A glutamate on one strand of the target, a galectin, marked the site where a nanobody sat, with two of the nanobody's arginines paired to its charge. Galectins are proteins that recognize β-galactoside sugars.

Target sequence: MDCCKMSHQLPHHVSIPGGLYPFRVITVSGIVLQNAKRFYINFCTESDIAFHFNPRFDENTVVRNTEIQGVWGTEERSLPFNMPFRQGHSFTVSITCQAECYSVRVDDQHLLDYAHRLKGLQAIGHLEVGGDLELSKVSV

Starting nanobody: QLQLVESGGGLVQAGGSMRLSCAASRNIFLFYMGWHRQAPGKQRELVAKIRRRATRYADSVKGRFTISRDNTKNTVYLQMNSLKVEDTAVYYCAAGQWDDDFDYWGQGTQVTVSS

The predicted pose of the binder on its target:
Amino acid sequence: MDCCKMSHQLPHHVSIPGGLYPFRVITVSGIVLQNAKRFYINFCTESDIAFHFNPRFDENTVVRNTEIQGVWGTEERSLPFNMPFRQGHSFTVSITCQAECYSVRVDDQHLLDYAHRLKGLQAIGHLEVGGDLELSKVSV
Amino acid sequence: QLQLVESGGGLVQAGGSMRLSCAASRNIFLFYMGWHRQAPGKQRELVAKIRRRATRYADSVKGRFTISRDNTKNTVYLQMNSLKVEDTAVYYCAAGQWDDDFDYWGQGTQVTVSS
């Protein structure tokens, strides 16, 4: 991981060594594209998406869900305030794995919690980022 | 930009087997990959899809078709066994970043199952 890294080709994968566990923080920084429709950050096992974090500008919301064996669960869409991401602007997302949930901060402001649906946290060893953004930094 | 090229189609007798290949121009590890088919006069339908190790199949092909991939070759396969005349169609490889939203398509390969 070099300081001179330009934009990553998307979608982009990063291994999470040892998987997730309480208090582990994953950070993703980038720039939302000017005409962005959607982007995502996924925490995955070998087969499933444990946490799909999906800002949608075309729906003006942030969708959260889990995919198990190719089947999506029930979407969570509630937000405590307006869309925290803005087309054409930089962002930093910090996701803290807690014992019972993921706690998501955007630009140092808490956005939401997402309760664990897949509870084998150490098996969640993959971070994926894709969609309409320029990815600048990932810290796992 | 992702380019997809199918191969392996042709003529096969009912009850036979055939393997289709889809070569991708770049790494496909994080893509939803799928095989669709279109018989004459019918709408295109999803046959099988794969993401990571998770697979899904249309009911009409379950137990007979297997989708797989080789990430080192950027290639997706469709193994078709116990073929039936109604499997006759043009088969298309497809890819997308979103489930059931395929943005990239191959040109298709003809599969013809004779009785």
């Amino acid at each position: 991981m070099d300081c001179c890294k330009m934009s990553h080709q998307l979608p982009h994968h990063v291994s999470i060594p040892g998987g997730l566990y309480p208090f582990r923080v994953i950070t993703v920084s980038g720039i939302v594209l000017q005409n962005a429709k959607r982007f995502y950050i996924n925490f995955c096992t070998e087969s499933d998406i444990a946490f799909h974090f999906n800002p949608r500008f075309d729906e003006n919301t942030v969708v959260r869900n889990t995919e198990i064996q190719g089947v999506w669960g029930t979407e969570e869409r509630s937000l405590p305030f307006n869309m925290p991401f803005r087309q054409g602007h930089s962002f930093t997302v910090s996701i803290t794995c807690q014992a019972e949930c993921y706690s998501v901060r955007v630009d140092d402001q808490h956005l939401l919690d997402y309760a664990h649906r897949l509870k084998g946290l150490q098996a969640i060893g993959h971070l994926e980022v894709g969609g309409d953004l320029e990815l600048s930094k990932v810290s796992v | 930009q992702l380019q997809l090229v199918e191969s392996g189609g042709g003529l096969v007798q009912a009850g036979g087997s055939m393997r289709l290949s889809c070569a991708a121009s770049r790494n496909i590890f994080l893509f939803y990959m799928g095989w669709h088919r279109q018989a004459p006069g019918k709408q295109r339908e999803l046959v099988a899809k794969i993401r990571r190790r998770a697979t899904r199949y249309a009911d009409s092909v379950k137990g007979r078709f297997t989708i797989s991939r080789d990430n080192t070759k950027n290639t997706v396969y469709l193994q078709m066994n116990s073929l039936k005349v109604e499997d006759t169609a043009v088969y298309y490889c497809a890819a997308g970043q979103w489930d059931d939203d395929f943005d990239y398509w191959g040109q298709g390969t003809q599969v013809t199952v004779s009785s």

All structures and binding effects here were computed, and experiments might show otherwise. Numbering runs sequentially along each chain, not by an antibody scheme.

The glutamate was target E128, and its partners were R51 and R52 in the binder's CDR2 loop. CDR1 lay mostly along target Q9 to H13, while CDR3 reached target R38 to Y40 and W72. Each step edited the best design so far, the incumbent, and was compared with it.

## Step 1: Positions 28 and 98

I28->T + W98->Y was favored by the calculation and became the incumbent. In CDR3, W98 had rested against target R38, F39, Y40 and N54. The smaller tyrosine kept Y40 and hydrogen-bonded to the R38 backbone, so a ring with a polar tip may have suited this spot. CDR1 position 28 had no lasting target contact before or after, though its contribution could not be separated.

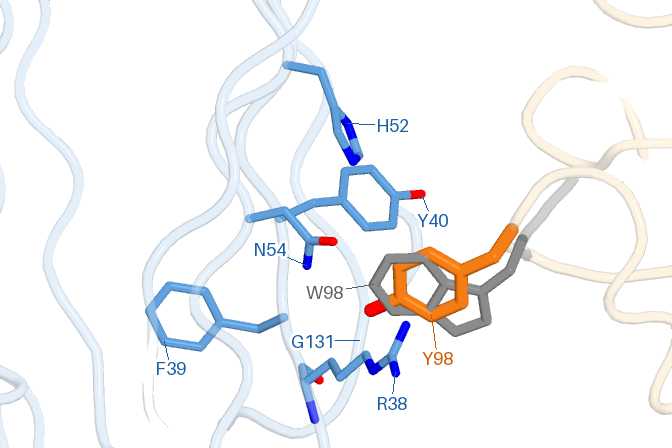
W98->Y near target R38, F39, Y40 and N54, with the old side chain gray, the new one orange and target residues blue. Dashes in these pictures mark polar contacts in a single prediction; the description keeps to bonds found in a majority of the models.

## Step 2: Positions 26 and 54

R26->W + A54->Q ranked lower and was dropped. In CDR1, tryptophan still lay against target Q9 but lacked arginine's hydrogen bond to the L10 backbone. In CDR2, glutamine kept target Q69, reached S47 and hydrogen-bonded to D48. Meanwhile binder R52 lost target C44 and T45, and binder Y32 stopped packing against E67. These losses may have outweighed the gains.

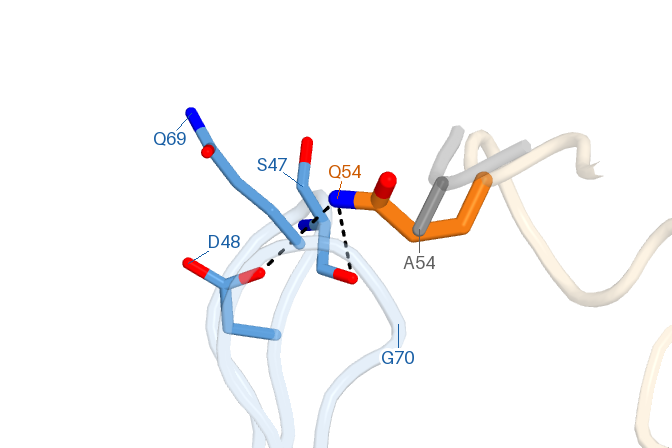
A54->Q beside target S47, D48 and Q69.

## Step 3: Positions 30 and 98

With L30->S + Y98->V, predicted affinity fell sharply, and the incumbent stayed. L30 in CDR1 had covered target P11, H12, H13 and E128, while Y98 had engaged R38 and Y40. The variant could not be placed reliably, so its contacts were unknown. Shrinking side chains in two loops at once plausibly removed too much contact surface.

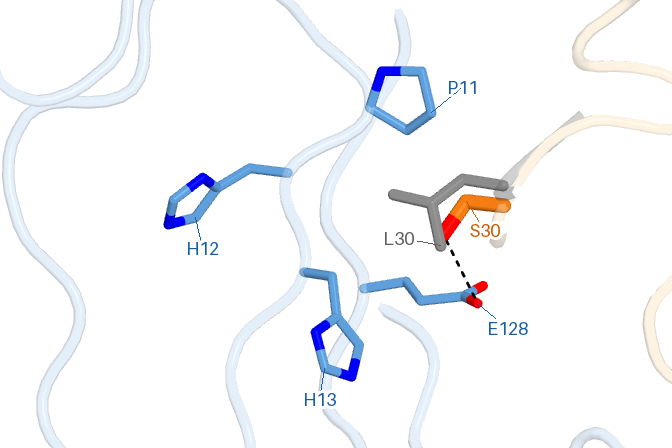
L30->S with target P11, H12, H13 and E128.

## Step 4: Positions 32 and 52

The calculation strongly disfavored Y32->F + R52->N, and neither edit was kept. Y32 in CDR1 had hydrogen-bonded to target E67, and R52 had linked target E128, H126 and the backbone of T45 and E46. No dependable binding geometry emerged. Phenylalanine lacks the hydroxyl, and asparagine lacks arginine's charge and reach, so either edit could have been costly.

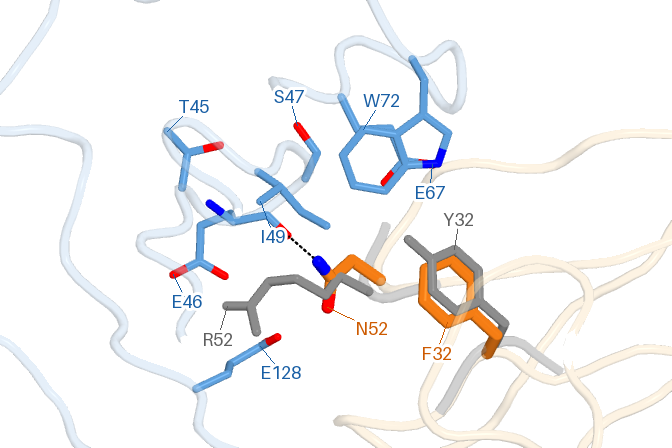
Y32->F + R52->N with target T45, E46, E67 and E128.

## Step 5: Positions 32 and 51

Y32->K + R51->K was predicted to destabilize the complex greatly and was discarded. The original residues had bonded to target E67 and E128, respectively. Lysines could in principle pair with both glutamates, yet the nanobody's placement became uncertain. Positive charge alone was apparently not enough at one or both positions.

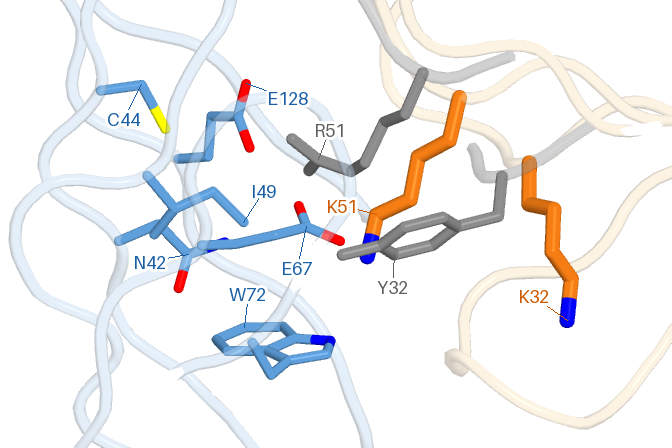
Y32->K + R51->K with target I49, E67 and E128.

## Step 6: Positions 32 and 99

The predicted effect of Y32->R + D99->W was strongly negative, leaving the incumbent in place. Arginine turned the hydrogen bond with target E67 into a salt bridge. In CDR3, tryptophan removed a negative charge near E67 and lay against target H52 and W72, but gave up aspartate's hydrogen bond to W72. Much of this looked helpful, and the contacts did not readily explain so large a drop.

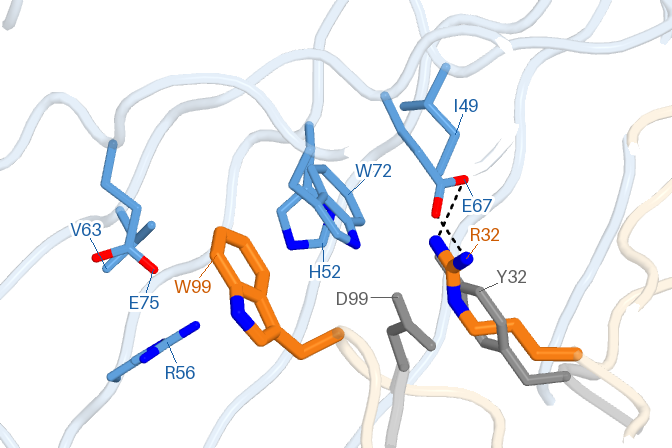
Y32->R + D99->W among target H52, E67 and W72.

## Step 7: Positions 29 and 53

Predicted affinity rose with F29->L + R53->K, and both edits were carried forward. In CDR2, R53 had formed a salt bridge with target E46. Lysine instead lay along E46 and S47, with a hydrogen bond between its own backbone and that of E46. Binder R26 gained a bond to the target P11 backbone, while R52 lost its bond to E46. CDR1 position 29, which had touched target H13 at the start, had no stable contact on either side of this step. A subtle resettling of the loops may have helped.

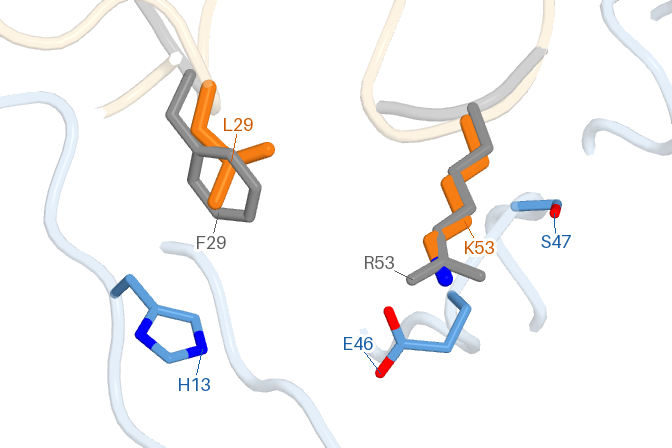
F29->L + R53->K with target H13, E46 and S47.

## Step 8: Positions 26 and 97

R26->W + Q97->H was disfavored by the calculation and set aside. R26 had hydrogen-bonded to the backbone of target L10 and P11, whereas tryptophan only grazed Q9. In CDR3, histidine lost glutamine's bond to the target G131 backbone and merely brushed P11 and Y40. The rings seemed less able than the flexible polar side chains to reach the target's main chain.

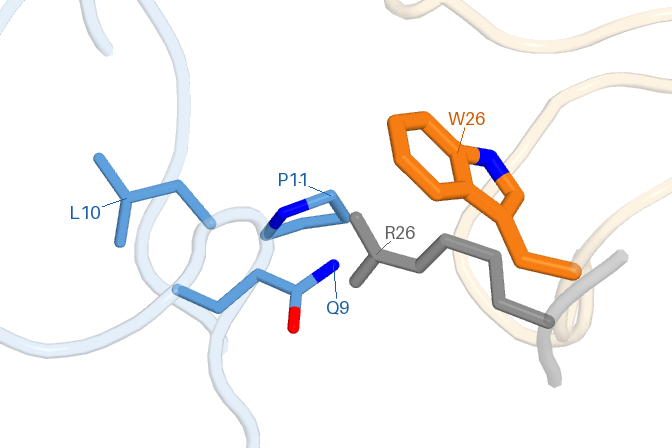
R26->W beside target Q9, L10 and P11.

## Step 9: Positions 53 and 99

K53->G + D99->Y ranked far lower, so the incumbent held. Glycine hardly met target E46 and S47, and the backbone bond to E46 disappeared. Tyrosine stayed against target W72 without aspartate's hydrogen bond. A looser CDR2, the missing W72 bond, or both could have been responsible.

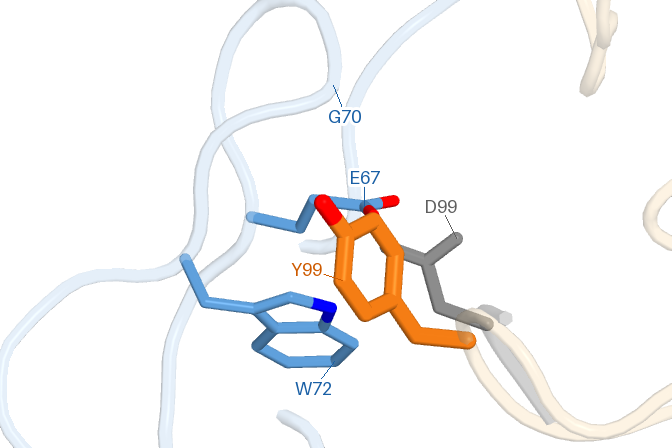
D99->Y near target E67, G70 and W72.

## Step 10: Positions 31 and 54

For F31->V + A54->I, the predicted effect was large and negative, and the pair was rejected. Valine in CDR1 still touched target P11, and isoleucine still touched Q69. Elsewhere, binder R26 lost both backbone bonds and L30 lost target H12, although binder Q97 and Y104 found new backbone partners. The β-branched replacements may have shifted how the loops sat.

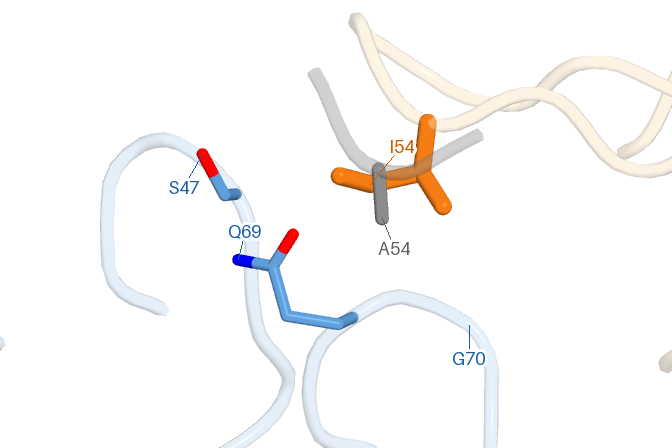
A54->I beside target S47, Q69 and G70.

## Step 11: Positions 30 and 53

Predicted affinity fell steeply with L30->H + K53->E, which was not retained. Histidine lost leucine's contact with target H12 but hydrogen-bonded to E128. Glutamate at 53 gave up the backbone bond to target E46 and put a negative charge beside that acidic residue. Repulsion was a plausible cause, though the edit was not tested alone.

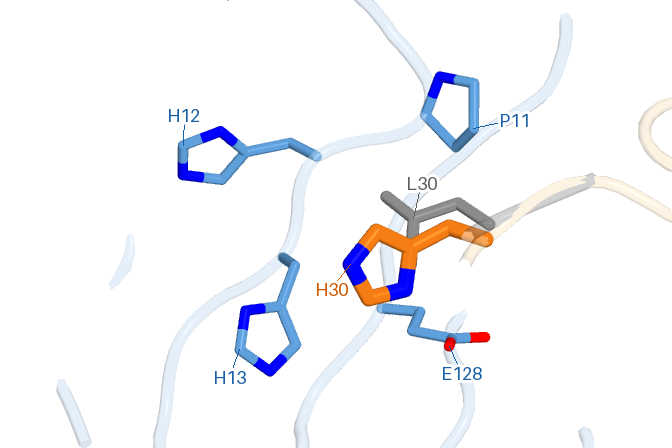
L30->H with target P11, H12, H13 and E128.

## Step 12: Positions 31 and 51

F31->I + R51->L was heavily disfavored by the calculation and went no further. F31 had rested on target P11, and R51 had paired with E128. The variant had no trustworthy placement, but leucine cannot form a salt bridge, and position 31 had again lost its ring. Either loss might have mattered.

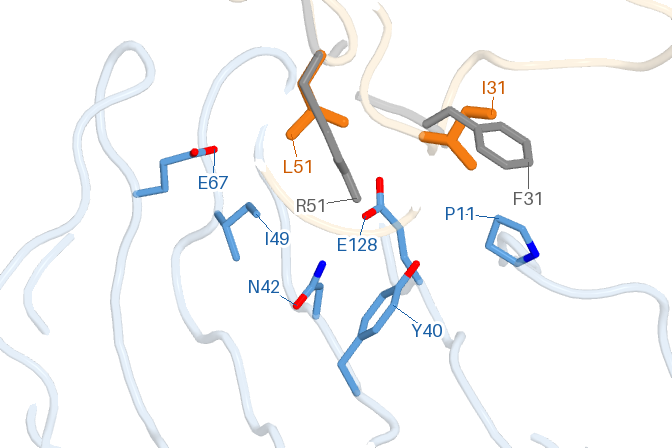
F31->I + R51->L laid onto the earlier design's pose, with target P11, I49 and E128.

## Step 13: Positions 51 and 52

R51->P + R52->F ranked much lower than the incumbent, which remained. The edits removed both arginines that had paired with target E128, and the modelled complex became too uncertain to read. Losing both charges probably deprived CDR2 of its anchor, and proline may also have distorted the backbone.

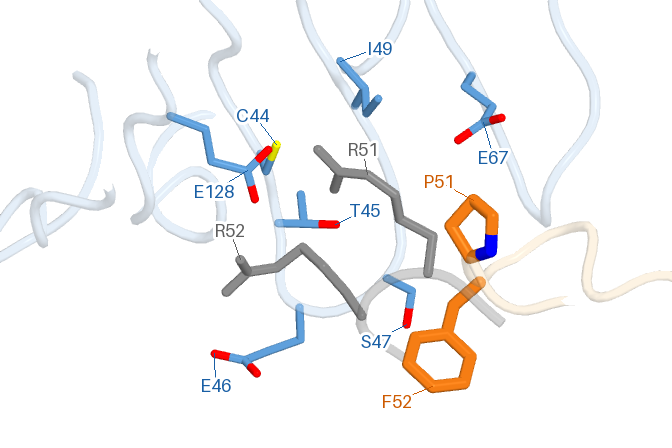
R51->P + R52->F superimposed on the earlier design's pose, with target C44, T45, E46 and E128.

## Step 14: Positions 52 and 99

R52->K + D99->T was predicted to destabilize the complex severely and was dropped. Lysine preserved the salt bridge to target E128 but none of arginine's contacts with C44, T45 or H126. Threonine touched target W72 without hydrogen-bonding to it, and binder R26 lost its backbone bonds. New bonds to the backbone of target Q69 and G70 evidently did not compensate. Arginine's branched tip can serve several partners at once, which may have been its value at 52.

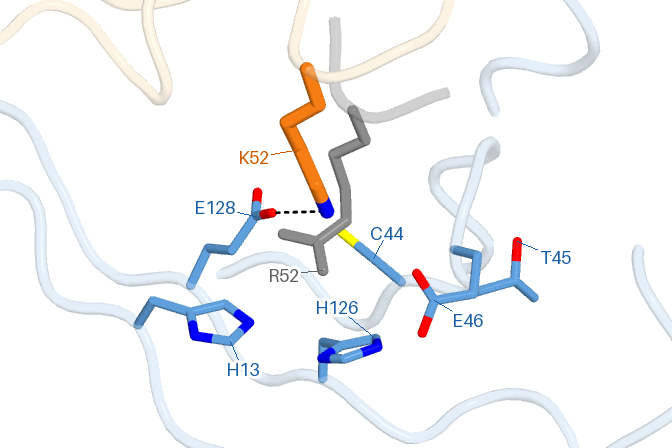
R52->K among target C44, T45, H126 and E128.

## Step 15: Positions 56 and 98

The calculation disfavored R56->Q + Y98->F, and the incumbent was unchanged. R56 in CDR2 had leaned on target G70, whereas glutamine only skimmed G70 and V71. Phenylalanine contacted target R38, F39, Y40 and G131 but made no hydrogen bond to the R38 backbone. This fitted a useful role for the tyrosine hydroxyl without isolating it.

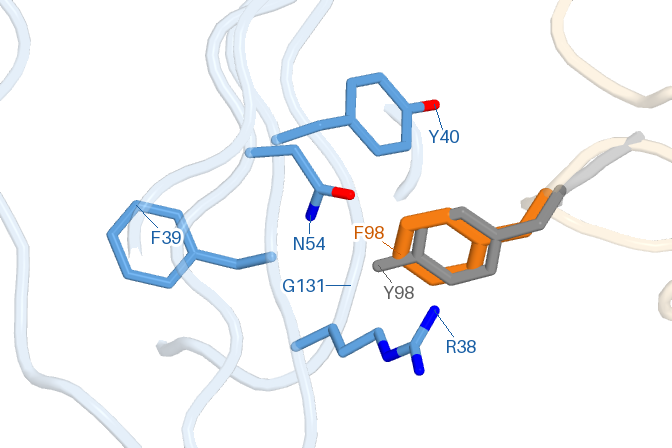
Y98->F near target R38, F39, Y40 and G131.

## Step 16: Positions 30 and 53

L30->E + K53->Y was predicted to stabilize the complex and became the incumbent. Glutamate kept leucine's contacts with target P11, H13 and E128, but lost H12 and brought a like charge close to E128. Tyrosine made only glancing contact with target E46 and S47, without lysine's backbone bond. These contacts did not explain the gain. It may have come from neighbors in CDR2: R51 now met target I49, R52 regained its bond to the E46 backbone, and A54 reached S47.

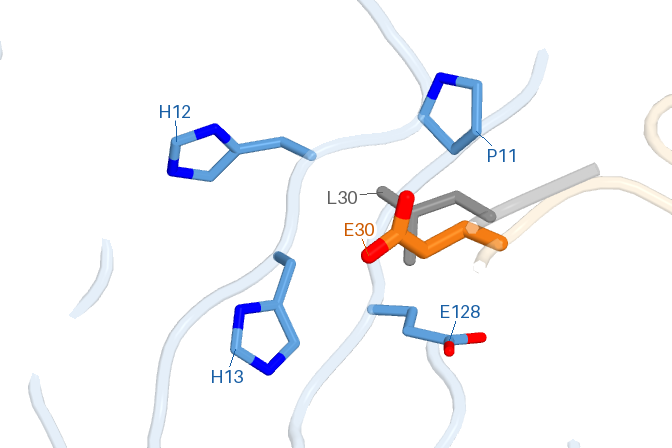
L30->E with target P11, H12, H13 and E128.

## Step 17: Positions 31 and 98

F31->W + Y98->L had a strongly negative predicted effect and was not kept. Tryptophan still rested on target P11, but binder R26 lost its bond to the P11 backbone. Leucine touched target R38 and Y40 without tyrosine's hydrogen bond. Extra bulk at 31 or the loss of the polar ring at 98 could have accounted for the drop.

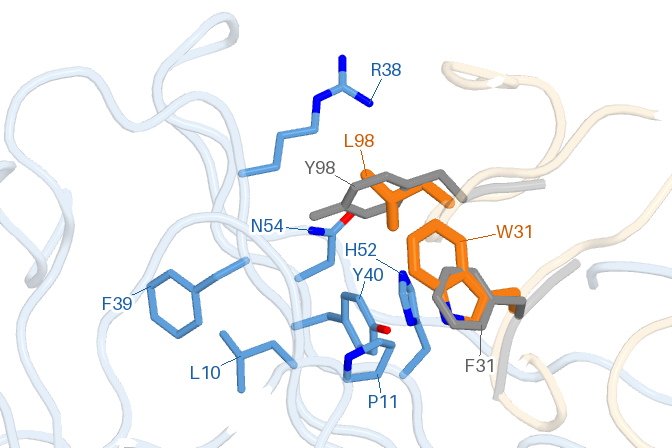
F31->W + Y98->L with target P11, R38 and Y40.

## What the target wanted

The best design came from step 16 and ranked far higher than the start, with a confidently predicted interface. Its net edits were I28->T + F29->L + L30->E + R53->Y + W98->Y.

Final nanobody: QLQLVESGGGLVQAGGSMRLSCAASRNTLEFYMGWHRQAPGKQRELVAKIRRYATRYADSVKGRFTISRDNTKNTVYLQMNSLKVEDTAVYYCAAGQYDDDFDYWGQGTQVTVSS

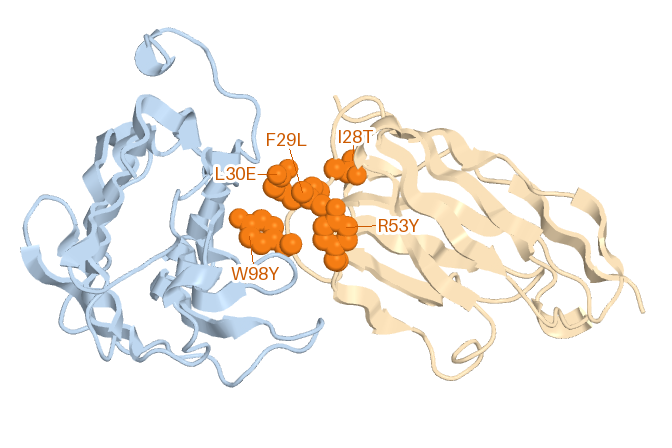
The whole final complex, with the target pale blue, the binder pale orange and side chains that differ from the start as orange spheres.

Because edits always came in pairs, preferences at single positions remained inferences. The predictions favored arginines at binder 51 and 52, both paired with target E128, with R52 also bonding to H126 and the T45 and E46 backbone. Around them, they favored side chains able to make specific hydrogen bonds: binder R26, Q97 and Y98 to the target's backbone, Y32 to target E67, and D99 to target W72. Phenylalanine at 31 supplied packing against target P11, and variants with smaller or larger residues there ranked far lower.

Binder positions 28 and 29 accepted change, and 30 and 53 did so selectively. Leucine or glutamate served at 30, and arginine, lysine or tyrosine at 53, whereas pairs containing serine or histidine at 30, or glycine or glutamate at 53, were strongly disfavored. The predictions also argued against enlarging A54, replacing either central arginine, even with lysine, and trading the hydrogen bonds at 26, 98 or 99 for packing alone.